A helical minibinder against a redoxin domain protein

The starting design was a 68-residue minibinder, rich in arginine, with two helices joined by a loop. How it sat on its target, a redoxin domain-containing protein from Campylobacterota, was uncertain, because the model could not place it with confidence.

Target sequence: MQVQLNKSTMHLEDIPLDIGYASEQVTLTTEDGQACTIGGQNGKTQIIISTPFIDESFITEIKEISAFIPKEDDQEITVSLVVANNTHQNPKCDDIEFLIDTQGEFGDWYGLRLVGDPLEGELTKSALLITKDGALFYDDYPSNLKDKFNKETLNRKIAAAQVCYTGKGCH

Starting binder sequence: SPYSREEIDRIAAARVVAYVPRHRPVRARFAAAAGPGEDPYARLSPAEQEARLQRSVRRVIRLLRRRL

Predicted complex (target, then binder):
Amino acid sequence: MQVQLNKSTMHLEDIPLDIGYASEQVTLTTEDGQACTIGGQNGKTQIIISTPFIDESFITEIKEISAFIPKEDDQEITVSLVVANNTHQNPKCDDIEFLIDTQGEFGDWYGLRLVGDPLEGELTKSALLITKDGALFYDDYPSNLKDKFNKETLNRKIAAAQVCYTGKGCH
Amino acid sequence: SPYSREEIDRIAAARVVAYVPRHRPVRARFAAAAGPGEDPYARLSPAEQEARLQRSVRRVIRLLRRRL
């Protein structure tokens, strides 16, 4: 898949994980060096956001995504921001866990690593939504890194993902 | 790696196949919870869906070989 920034064209290193497939649990690192696992089945709906760079426009986007979560659902839904390396500074957004893909597991298993200049080895801009039973429910990877997420669609999908999982509600 | 290629293939297929085929009811529920046209996977032919599954299995096998 081609990914553009201005006049530069990059590619994903691999095929991204498709909707309906089981997501993979991956180990990431917090800013203070602690291991943290995300993805897979953990009984919570998971919003996982990746980015190759953090600017003010992107910070506004992820704050809006976090605001979609009703306060009564805070314990049922997690929001994580994943970056490829420790050169990125945590934007310190409330209710968003900042995680670093130091071992490359997220980029590998989700197929979101960029190849080519100027962002070789970074994670593409993405928003992923995983159900409580660990299935990939929704994804948004803008083909142009300056494009915004489709936040209206994501908002509907968050509500749908909360009720659409195996074991209780998906038959 | 202590695992043969055939053993890695079985492990990866079981991991992918256990979720993908068992998610048919989940896929149907995802489509019902989505608006019209919001599930692009459902628009694929059966052959295209199978090809994506086979690519996913090969991808999982490749990743397991790198870690095992």

All structures and binding changes here were computed, not measured, and reflect how a structure prediction model rated each variant's interface. Each design was made from the best one so far, called the reference, and compared with it. Edits were carried forward only when their design became the new reference.

1. The edits R15M, in the binder's first helix, and R52K, in its second, were made together, and predicted affinity fell. Methionine removed a positive charge, while lysine kept one but offered fewer ways to hydrogen bond. Neither this design nor the reference had a reliable placement, so the loss could not be traced to a contact or to either edit.

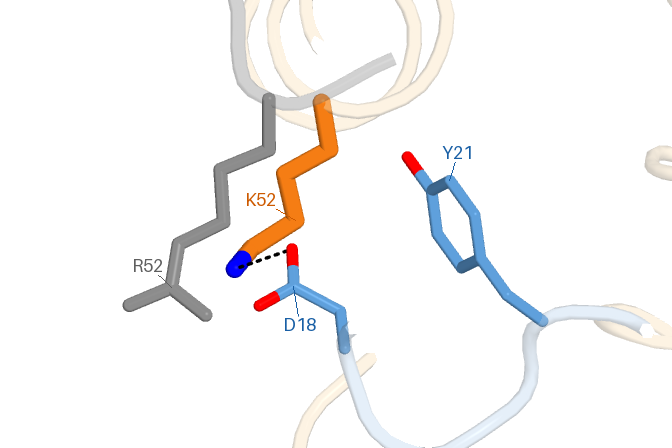
The R52K edit, with the old side chain in gray, the new one in orange and target residues D18 and Y21 in blue. Throughout, dashed lines are the polar contacts of just the one model drawn; only those that persist from model to model count as bonds in the text.

2. With L63M in the second helix, computed binding went down. The side chain stayed nonpolar but became longer and unbranched. Its added flexibility may have been a cost, although the binder's position was too uncertain to show this.

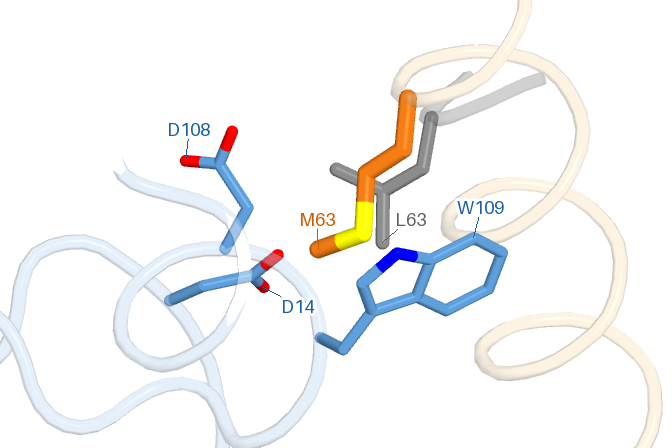
The L63M edit, shown with target residues D14, D108 and W109.

3. The edit R67L, near the end of the second helix, made the design less likely to bind, by the model. A charged hydrogen-bond donor gave way to a hydrocarbon side chain. No dependable contacts were available, before or after, to explain the result.

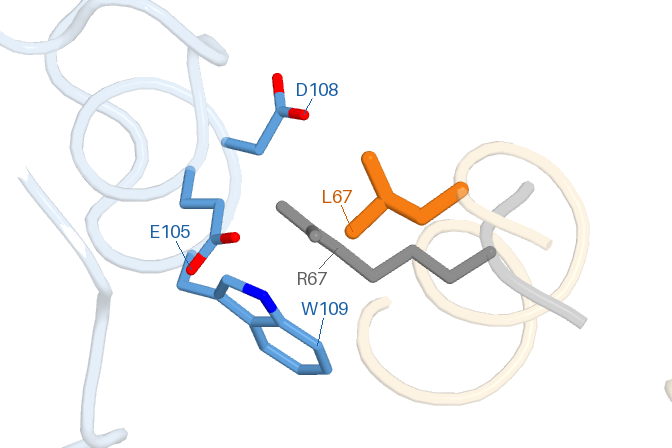
The R67L edit, shown with target residues E105, D108 and W109.

4. Position 63 was changed again with L63R, and predicted binding was weaker. The complex remained poorly defined. Arginine and methionine differ in charge but both reach farther than leucine, which suggested that a long, flexible side chain did not suit this position.

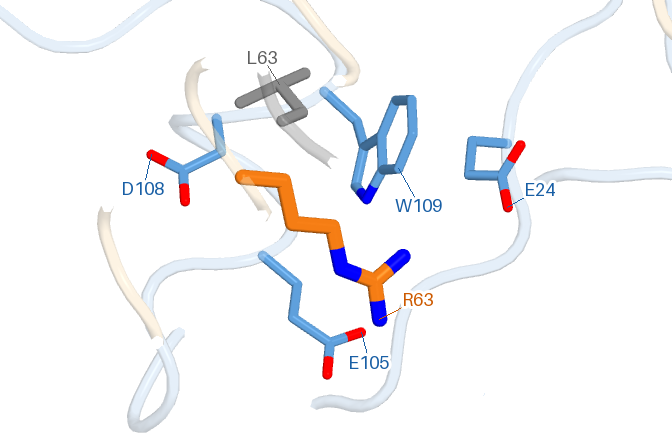
The L63R edit, with E24, E105, D108 and W109 of the target.

5. In the binder's loop, E38Q replaced a carboxylate with a neutral amide of similar size, and predicted affinity fell. The edit made an already basic binder more positive, but without a trustworthy placement the cause of the decline stayed unknown.

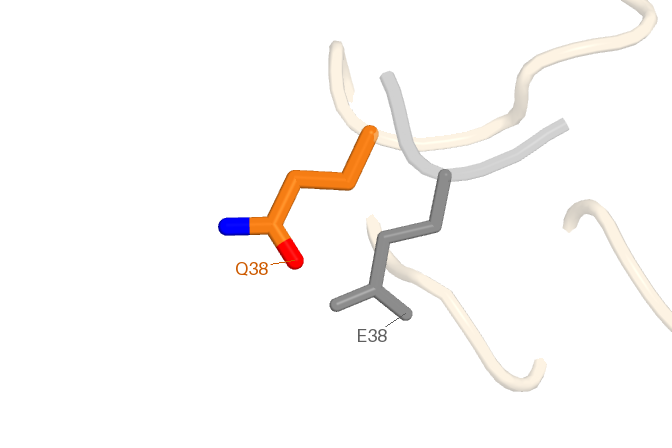
The E38Q edit, with the old binder laid onto the new pose and no target residue near enough to be drawn.

6. A design combining F30A in the first helix with L53F in the second was expected to be a weaker binder. One helix lost an aromatic ring and the other gained one. The model still gave no settled arrangement of the chains, and the two effects could not be separated.

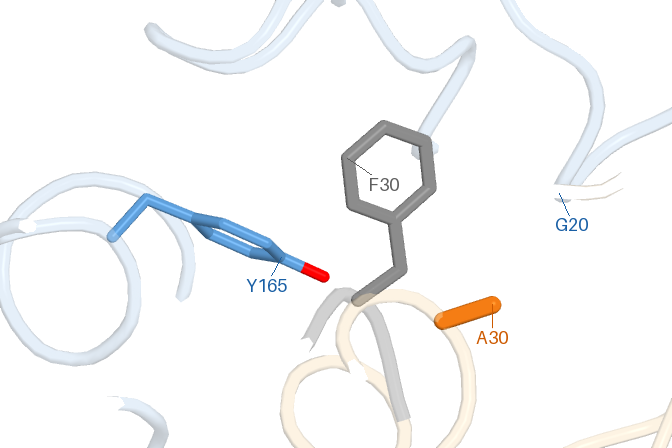
The F30A edit with target residues G20 and Y165, the old binder laid onto the new pose.

7. After R66K, late in the second helix, computed binding went up, and this design became the reference. The model now placed the binder with confidence. Its K66 formed salt bridges with target E13 and D108 and packed against D108, while lying near the positive charge of target R113. Lysine's compact charged tip may have fitted this mixed patch better than arginine's broad guanidinium group, though the arginine had no reliable contacts for comparison.

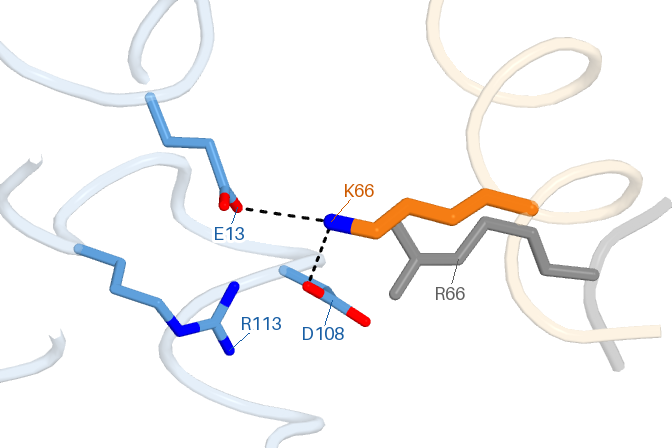
The R66K edit, shown with target residues E13, D108 and R113.

8. The edit A33E, in the first helix, weakened predicted binding. In the reference, binder A33 rested against target C164 and Y165; with glutamate there, the placement became uncertain again. A spot that accommodated a methyl group probably had little room for a longer side chain carrying a charge that needed solvation.

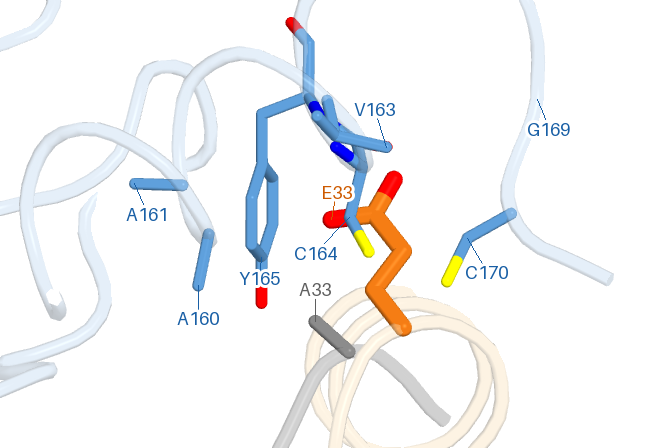
The A33E variant laid onto the earlier design's pose, with target residues including C164, Y165, G169 and C170.

9. Predicted affinity rose with L63V, which joined R66K in the reference. Valine packed against target D108 and W109, as leucine had. Nearby, binder R59 exchanged a hydrogen bond to the backbone of target I15 for packing against that residue. Taken with the earlier methionine and arginine edits, the result suggested that a short nonpolar side chain at 63 let the helix settle more comfortably against the tryptophan.

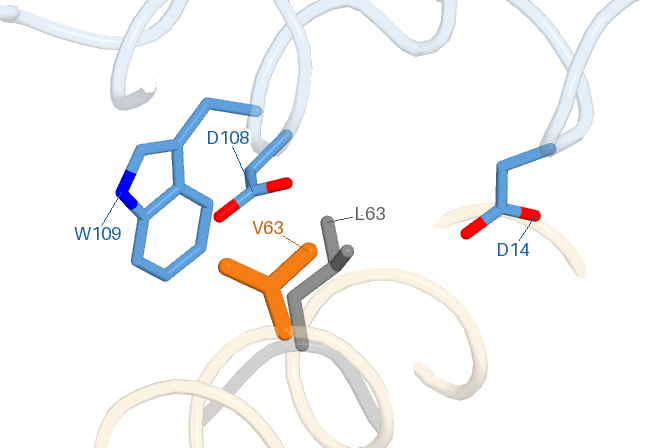
The L63V edit, with D14, D108 and W109 of the target.

10. When H23R in the first helix was paired with K66F in the second, computed binding went down sharply. Binder H23 had packed against target Y21 and hydrogen bonded to the backbone of target A22, while binder K66 had paired with target E13 and D108. The variant could not be placed reliably. Phenylalanine could not form those salt bridges, and arginine lacked histidine's compact ring, so either edit or both could have been responsible.

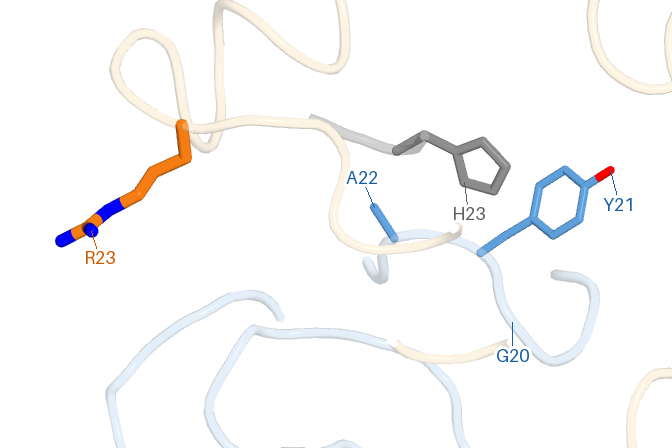
The H23R edit with target residues G20, Y21 and A22, the variant laid onto the earlier design's pose.

11. The edits R29G and A32G put two glycines into the first helix, and the design was far less likely to bind, by the model. Binder R29 had made a salt bridge with target D133, whereas binder A32 had no lasting contact. The complex lost its defined arrangement. Besides removing a charge pair, the edits may have loosened the helix, since glycine favors a flexible backbone, but their separate shares were unknown.

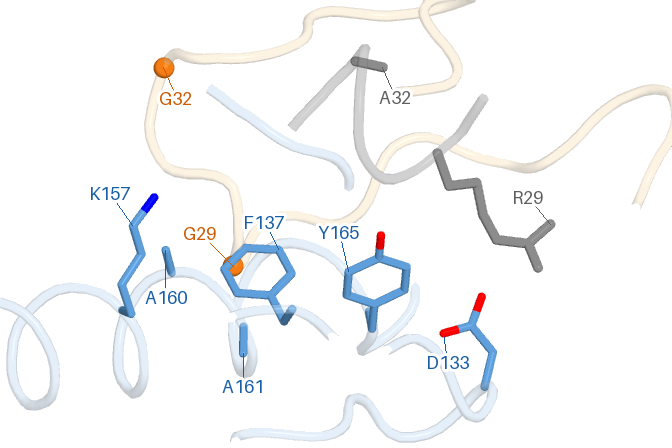
The R29G and A32G variant laid onto the earlier design's pose, with target residues including D133, F137 and Y165.

12. With R59V in the second helix, predicted binding was much weaker. Binder R59 had lain against target I15 and L17 and hydrogen bonded to the backbone of target W109. Valine had neither that reach nor a polar tip, and the model no longer settled on a placement. The arginine appeared to serve as both a packing surface and a link between separate stretches of the target chain.

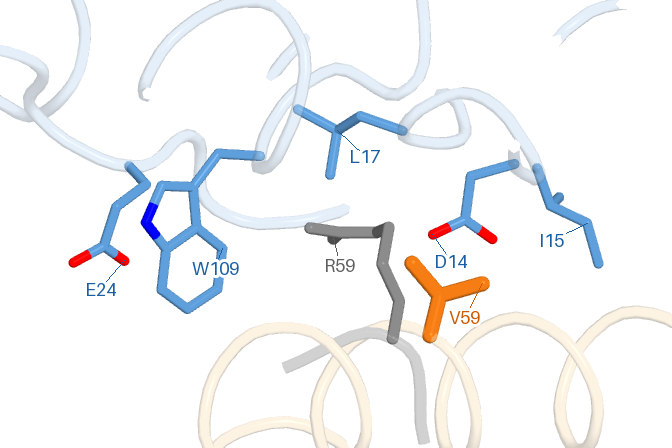
The R59V edit, shown with target residues D14, I15, L17, E24 and W109.

13. The edit R52Q lowered predicted affinity. The salt bridge from binder R52 to target D18 became a hydrogen bond from glutamine, and binder R22 lost its hydrogen bond to the backbone of target S23. Because glutamine still reached the aspartate, the result suggested that a neutral donor was an incomplete substitute for arginine's charged group.

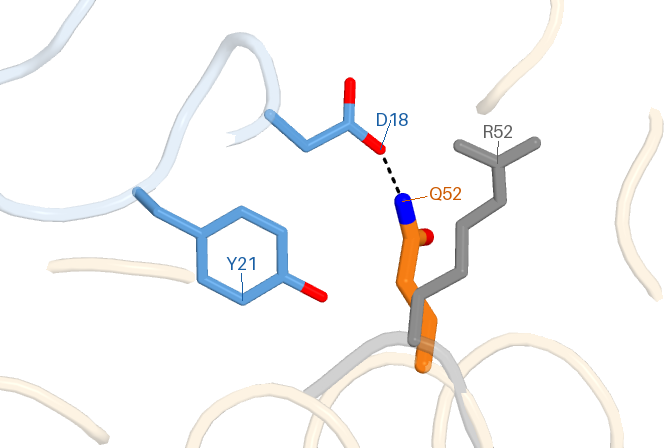
The R52Q edit, with D18 and Y21 of the target.

14. Combining F30V in the first helix with Y41R in the loop gave a design expected to be a weaker binder. Binder F30 had covered target I19, G20 and F137, but valine only grazed F137. Binder Y41 had packed against target D18 and Y21, while arginine merely brushed target I19 and G20. Binder R22 also lost its bond to the target's S23 backbone, and binder R59 its packing against target I15. The loss of broad aromatic surfaces was a plausible cause, though neither edit was tested alone.

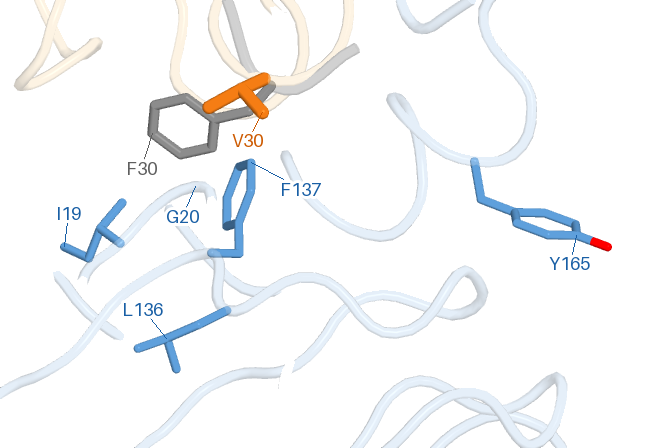
The F30V edit, shown with target residues I19, G20, L136, F137 and Y165.

15. Computed binding went down with R22Y in the first helix. Arginine had hydrogen bonded to the backbone of target S23, and tyrosine packed against target A135 instead. On the other helix, binder R55 lost its salt bridge with target D18. The new nonpolar contact apparently did not make up for the polar ones given up.

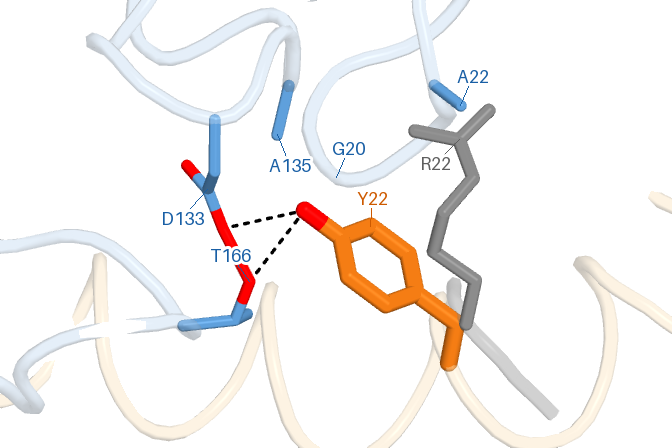
The R22Y edit with target residues including A22, D133 and A135, the old binder laid onto the new pose.

16. The edit K66A left the design less likely to bind, by the model. Alanine made no persistent contact, so the salt bridges with target E13 and D108 disappeared, and binder R59 stopped packing against target I15. Any repulsion from target R113 was removed as well, which implied that lysine's attraction to the acids had outweighed that cost.

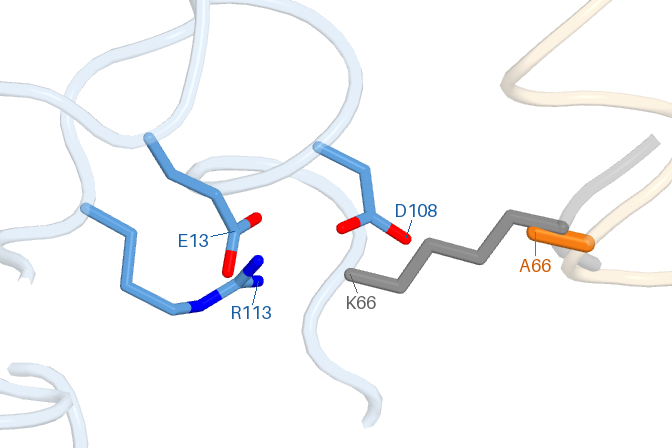
The K66A edit, with E13, D108 and R113 of the target.

17. With A34V in the first helix, predicted binding was stronger, and the edit was carried forward with R66K and L63V. Alanine had made no regular contact, but valine reached the ring of target F137. The neighboring binder A33 also regained packing against target Y165. The added methyl groups probably extended the nonpolar patch that binder F30 already formed with the target.

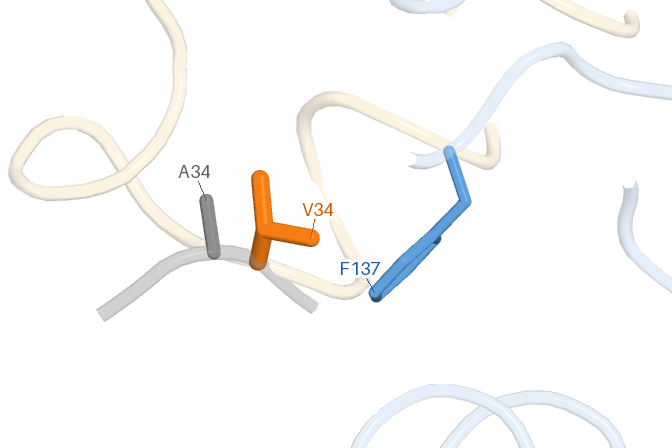
The A34V edit, shown with target residue F137.

18. The edit R59V was repeated on the new reference, and predicted affinity fell steeply. Here the arginine had packed against target I15, formed a salt bridge with target E24 and hydrogen bonded to the backbone of target W109. This time the variant could be placed: valine kept only the I15 contact, and binder R15 lost its packing against target W109. Nonpolar contact alone seemed unable to replace arginine's reach and polar bonds.

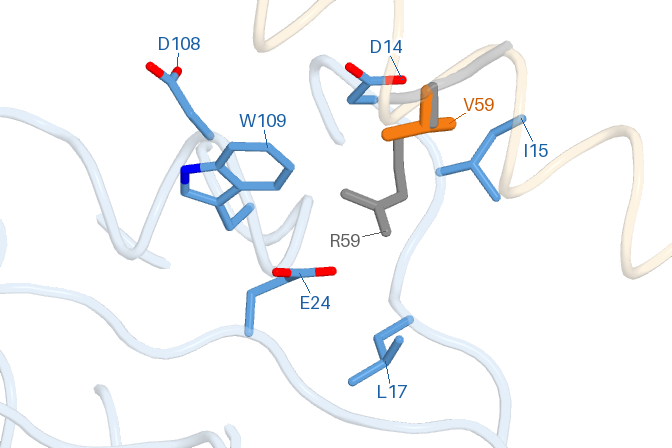
The R59V edit, with target residues including I15, L17, E24 and W109.

19. The loop edit E38D was combined with L64T in the second helix, and computed binding went up, making this design the reference. Binder E38 had formed salt bridges with target R156 and K157, which the shorter aspartate did not maintain. Threonine only skimmed target W109, where leucine had packed. Binder R15 also lost its contacts with target E24 and W109, and binder H23 its packing against target A22. In exchange, the backbone of binder L53 hydrogen bonded to target Y21, binder S56 packed against that tyrosine, and binder R59 bonded to the backbone of target I15. The contacts at the edited sites did not explain the gain. A shift in the binder's seating may have, but neither edit could be credited alone.

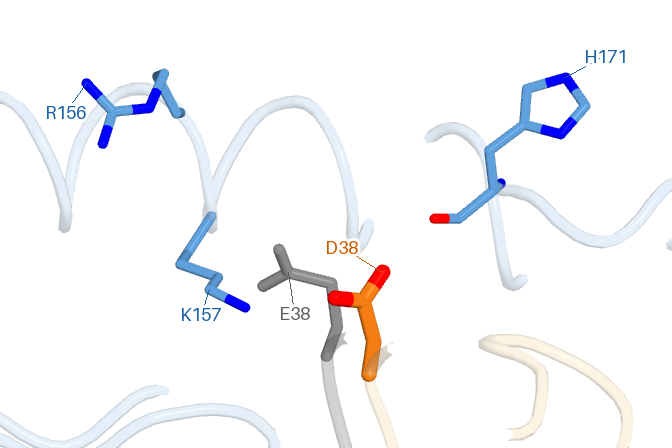
The E38D edit, shown with target residues R156, K157 and H171.

Design 19 was the best of the series. It carried A34V, E38D, L63V, L64T and R66K, had a confidently modelled interface, and was expected to be a far stronger binder than the starting design.

Final binder sequence: SPYSREEIDRIAAARVVAYVPRHRPVRARFAAAVGPGDDPYARLSPAEQEARLQRSVRRVIRVTRKRL

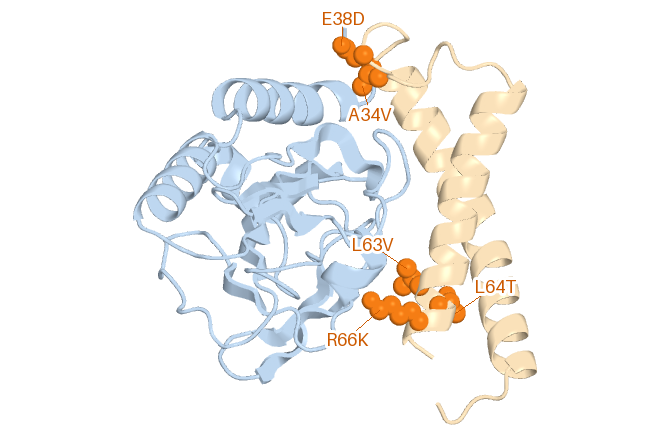
The whole final complex, with the target in pale blue, the binder in pale orange and the side chains that differ from the start as orange spheres.

Overall, the predictions favored a binder that met the target's acidic residues with well-placed positive charges. Along the second helix, binder R52 and R55 paired with target D18, binder R62 with target D14, binder K66 with target E13 and D108, and binder R67 with target D108. On the first helix, binder R22 and R29 paired with target E24 and D133, respectively. Single edits favored arginine over the replacements tried at 22, 52 and 67, and lysine over both arginine and alanine at 66. The strongest single-edit preference was for arginine at 59, which in the final model lay along target I15 and L17 and bonded to the adjoining backbone.

Between these charges, the predictions favored side chains sized to the target's nonpolar surfaces. Binder F30 covered target I19, G20 and F137, and binder H23 and Y41 met target Y21, although these rings were changed only in paired edits. Smaller residues suited the other sites: alanine at 33 against target C164 and Y165, valine at 34 against target F137, and valine at 63 against target D108 and W109. Aspartate at 38 and threonine at 64 were favored as a pair, even though they gave up contacts of their own.

The changes to avoid, by the model, were long side chains at binder position 63, glutamate at 33, glutamine at 38 and neutral replacements for the basic residues at 22, 52, 66, 67 and above all 59. With less certainty, the paired edits also argued against removing the interface rings or putting glycines into the first helix.